Engineer: How does a binder grip a patch that mixes greasy and aromatic side chains with both kinds of charge? The target is the antitoxin Xre/MbcA/ParS-like toxin-binding domain-containing protein from Lysobacter ruishenii.

Target sequence: MDGADGTASEVAPGEVLAKAVGRAAAWLGLSDQELLQALELQAPSGELEAGSTAWHSALSLIHLAYRLEHLAGDQHGAQQWLRGSNVGLGRPPIERLVEPGGASALLDYTHTFYR

Starting minibinder: MALSREERIERARELGAPPIAFFIEKGDVEPFISVIKEYPDTIDEAVDYVEEEYPDWFKERDISPKELVAFLKSFSPEFIEEIFRFLLN

Folding the sequences together gives this model.
Amino acid sequence: MDGADGTASEVAPGEVLAKAVGRAAAWLGLSDQELLQALELQAPSGELEAGSTAWHSALSLIHLAYRLEHLAGDQHGAQQWLRGSNVGLGRPPIERLVEPGGASALLDYTHTFYR
Amino acid sequence: MALSREERIERARELGAPPIAFFIEKGDVEPFISVIKEYPDTIDEAVDYVEEEYPDWFKERDISPKELVAFLKSFSPEFIEEIFRFLLN
Repeated sequence: MDGADGTASEVAPGEVLAKAVGRAAAWLGLSDQELLQALELQAPSGELEAGSTAWHSALSLIHLAYRLEHLAGDQHGAQQWLRGSNVGLGRPPIERLVEPGGASALLDYTHTFYR
Repeated sequence: MALSREERIERARELGAPPIAFFIEKGDVEPFISVIKEYPDTIDEAVDYVEEEYPDWFKERDISPKELVAFLKSFSPEFIEEIFRFLLN
């Protein structure tokens, strides 16, 4: 209960994160349903609860988008990476992304770097 | 001694606002992180001042000064650059 912070003018950090991850998802070319699956949410939310699965998945997804921009060179390259065949994963990365823990798993995969 | 309202505004303009303005113009978040650590009390007024100087920047990105302040106070420095990249586009 945020009585002191519950004024109509206060902005919660989960609202900022929800906006940021929505923009990262759009940048990656995710559908609304793919985003919900990646965040493990049943319905769109304008605010992510601190410490929740959706909060951590959102941070991972933003980090992944940021990393893919650098690894792939641009937005198009990042989108192609998500949807294309991937020998190391054995399937298109988008298929992993929409499963539980997908953004974190793809971060771990990309941390080992493409060889 | 407690700072007057005028002294708090001047501190925000001289210490808090330049790193935010620099980020808006150049994209460098490091001075921003320094303000969070050294002058956290200036952030509210500094962001308001910067909005007065760069109102179109906020409008074009559909972000309010309150959202920017919430971001600055809530996320650790290692996430700031990544979140900014997508929040502000």

Analyst: Every structure and outcome here is a computed prediction, with no laboratory measurement behind it. Edited positions are always the binder's, and the residues they touch are the target's.

Engineer: The first step is R to F at position 85 and F to Y at 86. R85 touches Y66 and salt-bridges E69; F86 nestles against A24, W27, A65 and Y66. Is affinity intact?

Analyst: No, predicted affinity drops. F85 keeps only Y66, while Y86 adds I62 and a hydrogen bond to A65's backbone. The lost bridge or the added hydroxyl could be responsible.

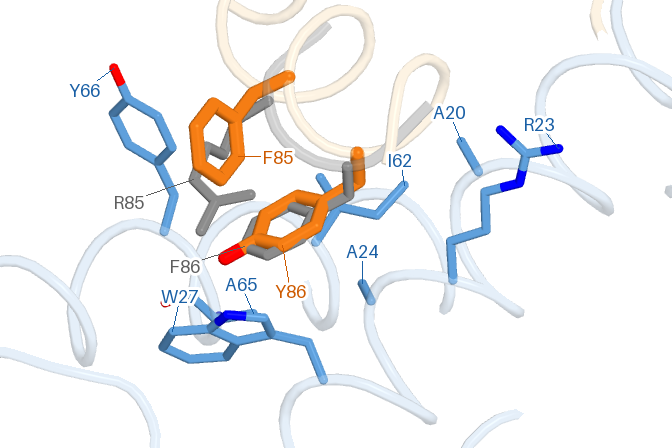
Binder edits at 85 and 86 are shown near W27 and Y66, with old side chains gray, new ones orange and target residues blue. Here and below, any dashes link polar atoms that lie close in one sampled model; some don't hold up in repeat predictions, and the text doesn't count them.

Engineer: Next come F to L at position 75 and N to Y at 89. F75 covers P13, L17, W55 and L59; N89 grazes R23. How does the interaction change?

Analyst: The modelled interaction is diminished. L75 reaches only W55, and Y89 has no stable partner. Leucine is probably too small to span this hydrophobic patch.

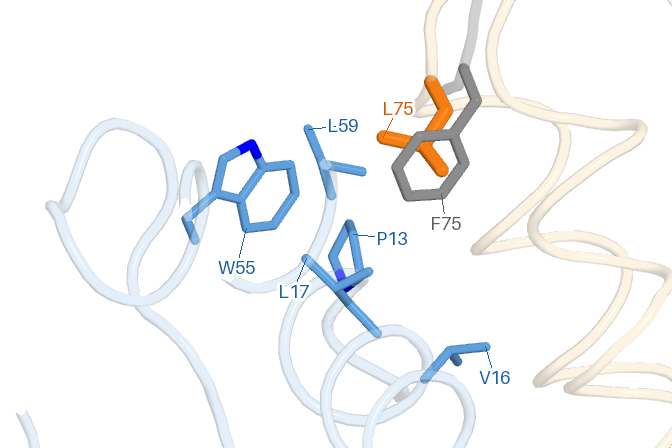
F to L at 75 is shown by target P13, L17 and W55.

Engineer: Take E to M at position 82, R to S at 85 and L to D at 87. E82 touches H63 and Y66, R85 bridges to E69, and L87 lies against V16, K19 and A20. Is binding weaker?

Analyst: Yes, predicted to be far weaker. No reliable pose emerges, so the new contacts are unknown. Putting a charge in leucine's greasy seat plausibly contributes.

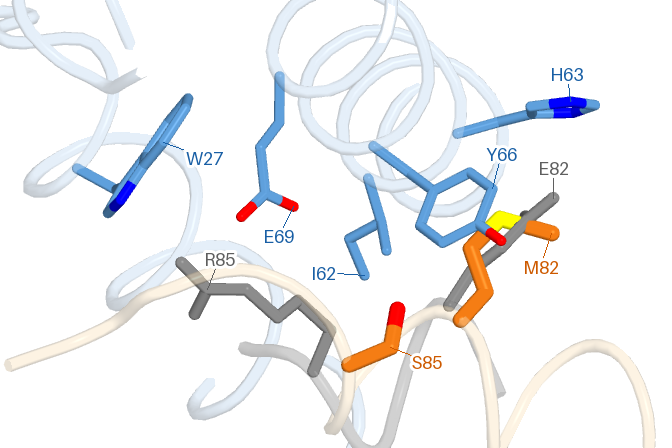
Edits at 82 and 85 appear near target H63, Y66 and E69.

Engineer: Consider E to M at position 67 and R to G at 85, whose old side chains salt-bridge K19 and E69 respectively. Does affinity hold?

Analyst: No, predicted affinity falls steeply, again without a trustworthy pose. Both charges go, and glycine may also loosen the binder's helix.

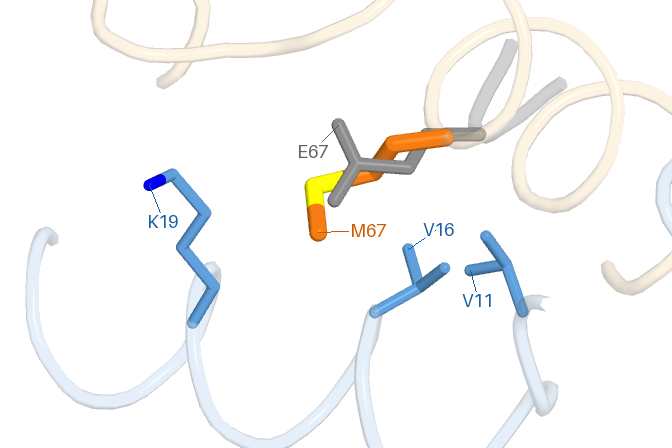
E to M at 67 is shown with target V11, V16 and K19.

Engineer: Now A to S at position 70 and E to P at 82. A70 touches V11; E82 hydrogen-bonds H63 and touches Y66. What happens to the interaction?

Analyst: It is predicted to be enhanced, making this the current lead. S70 hydrogen-bonds V11's backbone, P82 rests on H63 and Y66, and binder F79 gains H63. The new bond or proline's rigidity may help.

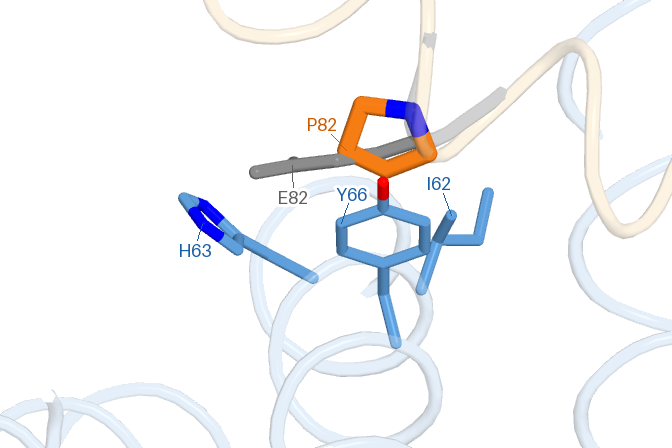
E to P at 82 appears beside target I62, H63 and Y66.

Engineer: On that lead come K to V at position 73, F to D at 75 and P to Y at 82. K73 has no lasting contact, F75 covers P13, L17 and W55, and P82 meets H63 and Y66. Is binding weaker?

Analyst: Yes, weaker in the prediction. Y82 hydrogen-bonds H63, but neither V73 nor D75 engages, and binder S70, S74 and F79 lose packing. Aspartate probably suits the hydrophobic patch poorly.

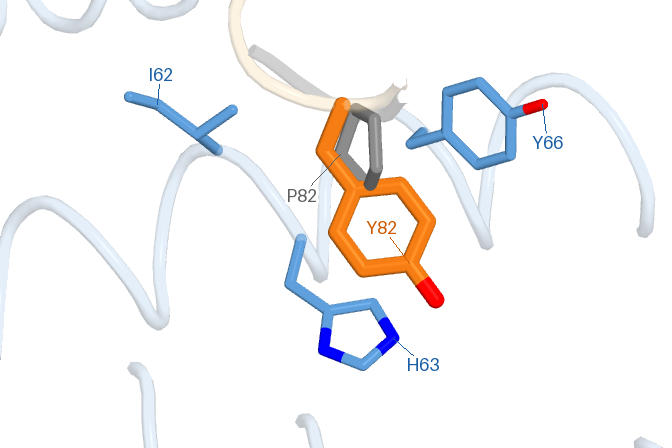
P to Y at 82 appears beside target I62, H63 and Y66.

Engineer: Take K to Y at position 66, E to Y at 67 and E to R at 81. K66 brushes A8, S9 and V11, E67 pairs with K19, and E81 hydrogen-bonds target Y66. Is affinity preserved?

Analyst: No, computed affinity drops. Binder Y66 only skims the target, Y67 lies on V11, V16 and K19, and R81 scarcely reaches target Y66. Packing apparently fails to replace the lost polar bonds.

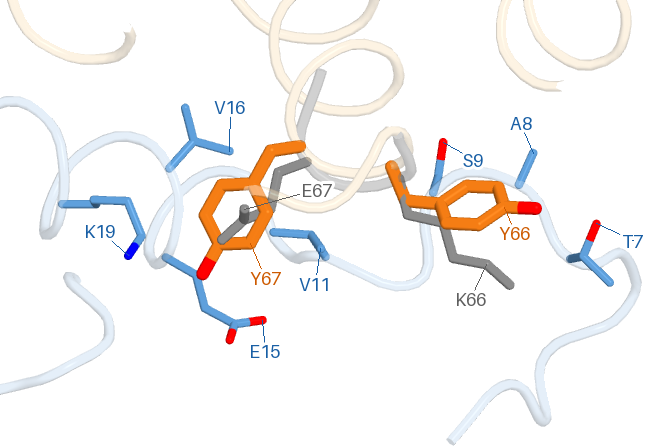
Tyrosine edits at 66 and 67 appear near target V11, V16 and K19.

Engineer: How do R to K at position 61 and S to H at 74 alter the interaction? R61 has a backbone hydrogen bond with R23, and S74 touches P13.

Analyst: The predicted interaction is enhanced, and this becomes the current lead. K61 merely grazes R23, while H74 stays on P13. Its ring may fit proline better, though neither edit is isolated.

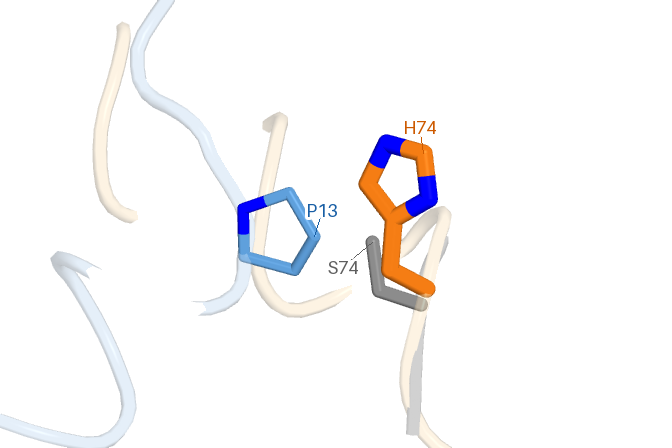
S to H at 74 is shown with target P13.

Engineer: Do K to R at position 26 and K to E at 66 weaken binding? K26 has no regular partner; K66 touches V11.

Analyst: No, predicted binding is about unchanged, so the current lead stays. R26 remains unengaged and E66 still touches V11, suggesting that either charge fits there.

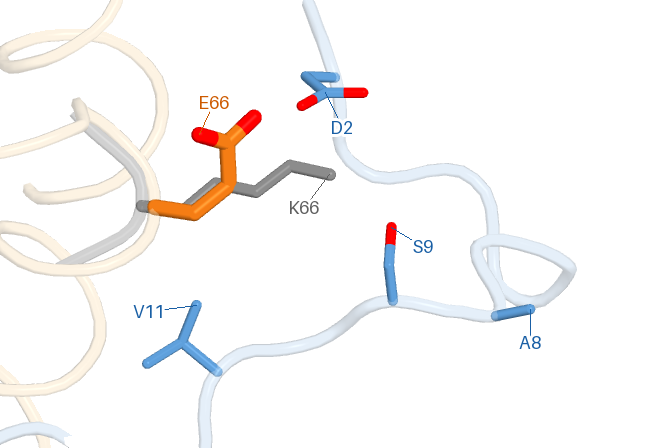
K to E at 66 appears near target S9 and V11.

Engineer: Next are K to A at position 61, D to A at 62 and K to F at 66. K61 grazes R23, D62 salt-bridges it, and K66 touches V11. Is affinity intact?

Analyst: No, predicted affinity drops sharply. Both alanines make backbone hydrogen bonds with R23, but the salt bridge is gone, and F66 only brushes S9 and V11. Losing the charge pair is a likely cause.

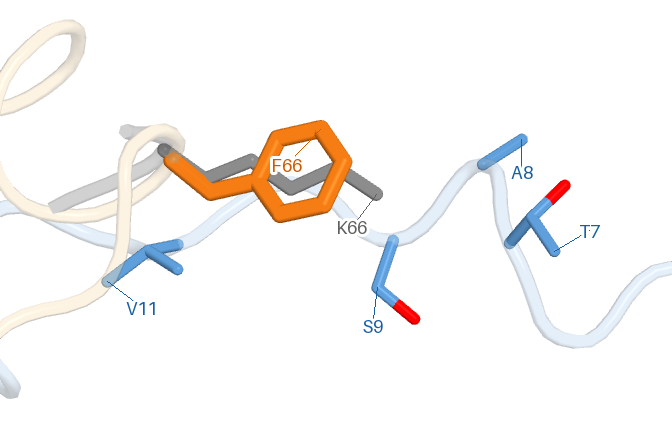
K to F at 66 appears near target S9 and V11.

Engineer: Consider E to K at position 10, P to E at 19 and K to E at 66. Only K66 has a steady contact, V11. How does the interaction respond?

Analyst: It is diminished in the model. K10 and E19 stay unengaged, and E66 skims S9 and V11. These contacts explain little.

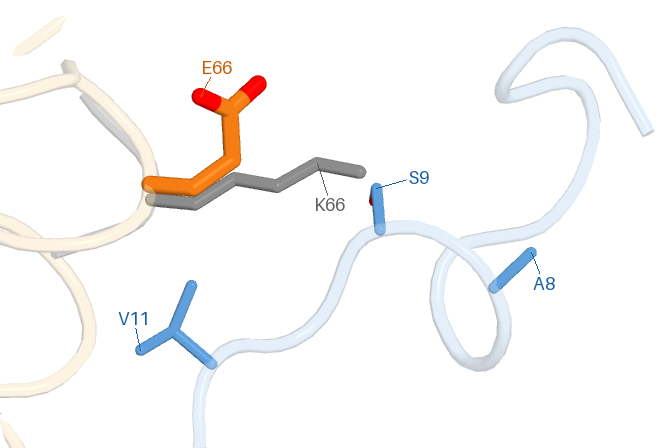
K to E at 66 is drawn with target A8, S9 and V11.

Engineer: Do F to M at position 79 and F to K at 86 make a weaker binder? F79 touches L59; F86 sits among A24, W27, A65 and Y66.

Analyst: Yes, a far weaker one by prediction. M79 touches L59 and H63. K86 salt-bridges E69 but leaves W27 and Y66, probably a poor trade for aromatic packing.

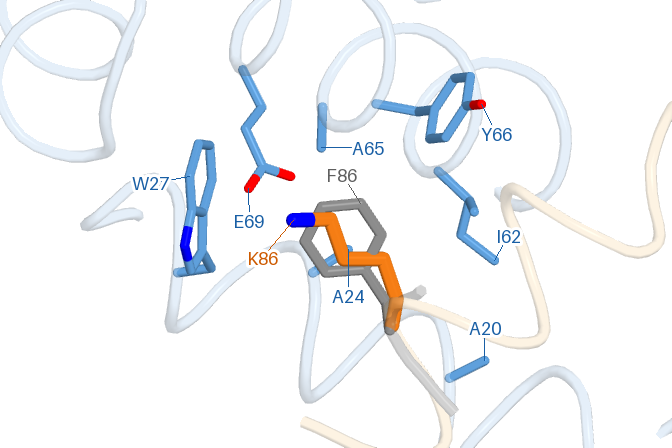
F to K at 86 appears among target W27, Y66 and E69.

Engineer: Now H to N at position 74, F to G at 75 and E to K at 81. H74 touches P13, F75 spans P13, V16, L17, W55 and L59, and E81 hydrogen-bonds Y66. Does affinity hold?

Analyst: No, expected affinity falls greatly. N74 keeps P13, G75 has no stable contact, and K81 touches Y66 without the hydrogen bond. Uncovering the hydrophobic patch likely contributes.

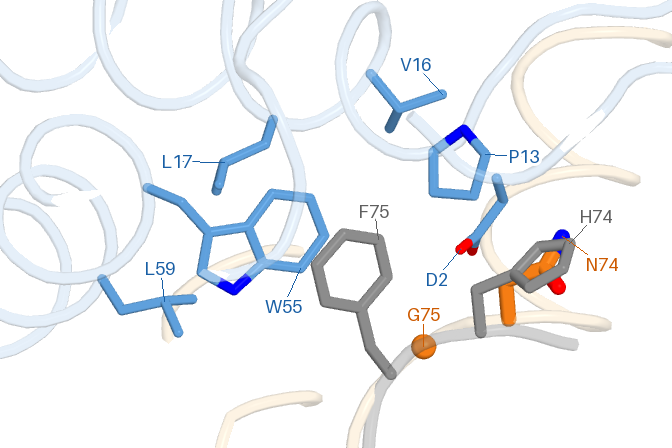
Edits at 74 and 75 appear near target P13, L17 and W55.

Engineer: Take K to E at position 66, F to Q at 79 and F to I at 84. K66 touches V11, F79 touches L59, and F84 has no steady partner. How is the interaction altered?

Analyst: The computed interaction is enhanced, making this the current lead. E66 lies against S9 and V11, Q79 grazes L59, I84 stays unengaged, and binder P82 gains I62. Since the edit at 66 brings no gain in earlier combinations, the other two may help the helix settle.

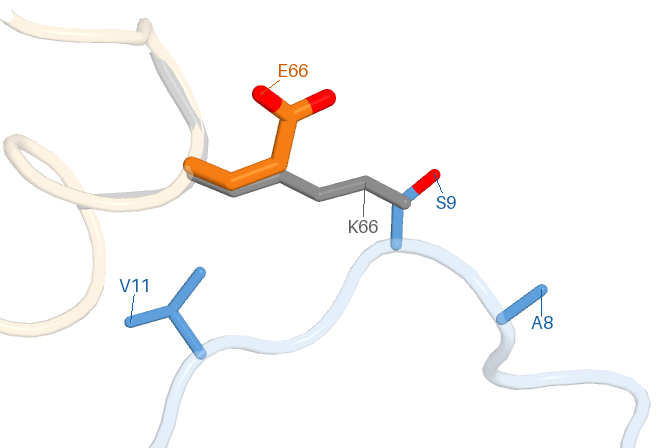
K to E at 66 is shown beside target A8, S9 and V11.

Engineer: Do P to H at position 82 and F to K at 86 weaken binding? P82 meets I62, H63 and Y66; F86 meets A24, W27, A65 and Y66.

Analyst: Yes, predicted binding is far weaker. The pose shifts, H82 loses I62, and K86 gives up A65 and Y66 while taking E69 from binder R85. Lysine again seems ill suited to this pocket.

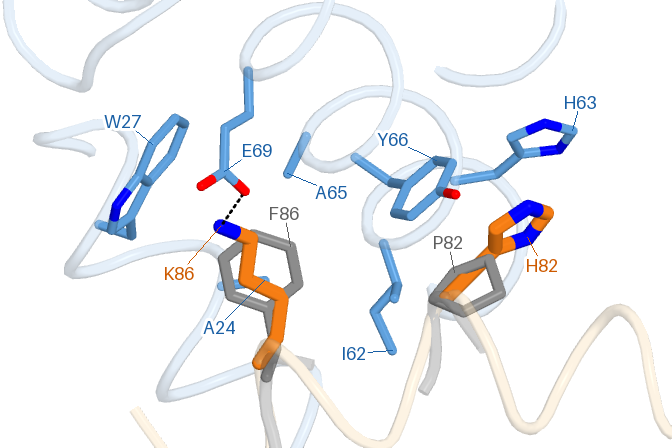
Edits at 82 and 86 appear near target W27, H63, Y66 and E69.

Engineer: Do P to E at position 19 and E to K at 38 leave affinity intact? Neither old residue steadily contacts the target.

Analyst: No, modelled affinity drops sharply. Neither new residue engages, yet binder E66 loses V11 and P82 loses I62. Both steps replacing P19 fare worse, so an indirect effect on the fold is possible.

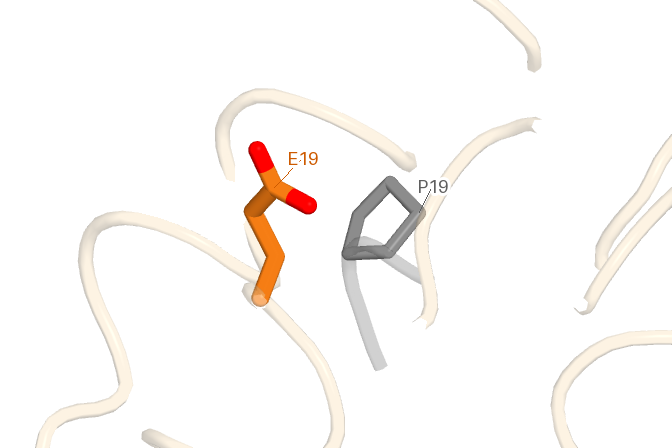
P to E at 19 is shown with no target residue nearby.

Engineer: Which design comes out best?

Analyst: The current lead, carrying K61, E66, S70, H74, Q79, P82 and I84. It is predicted to bind far better than the start, with a confidently modelled interface.

Final sequence: MALSREERIERARELGAPPIAFFIEKGDVEPFISVIKEYPDTIDEAVDYVEEEYPDWFKEKDISPEELVSFLKHFSPEQIEPIIRFLLN

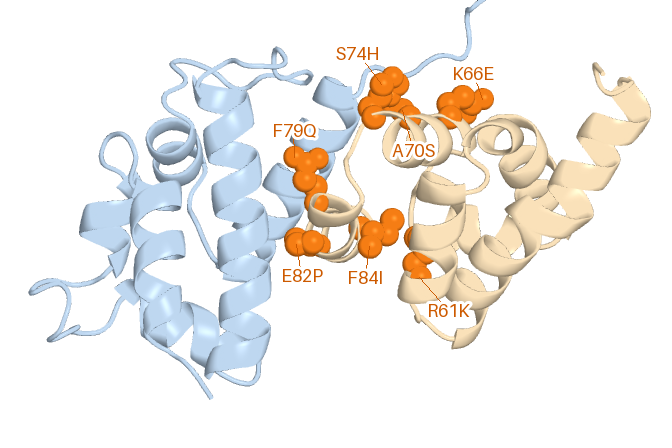
The whole complex shows the target pale blue, the binder pale orange and the changed side chains as orange spheres.

Engineer: What does this target want from a binder?

Analyst: The predictions favor large hydrophobic side chains on the binder: F75 over target P13, L17 and W55, F86 against W27 and Y66, and L87 on V16 and A20. Around them, they favor binder D62, E67 and R85 pairing with target R23, K19 and E69 respectively, and E81 hydrogen-bonding Y66. Binder S70, H74 and P82 fit well, although each arrives with other edits. They disfavor shrinking or charging the hydrophobic anchors, removing those salt bridges and, less certainly, replacing binder P19.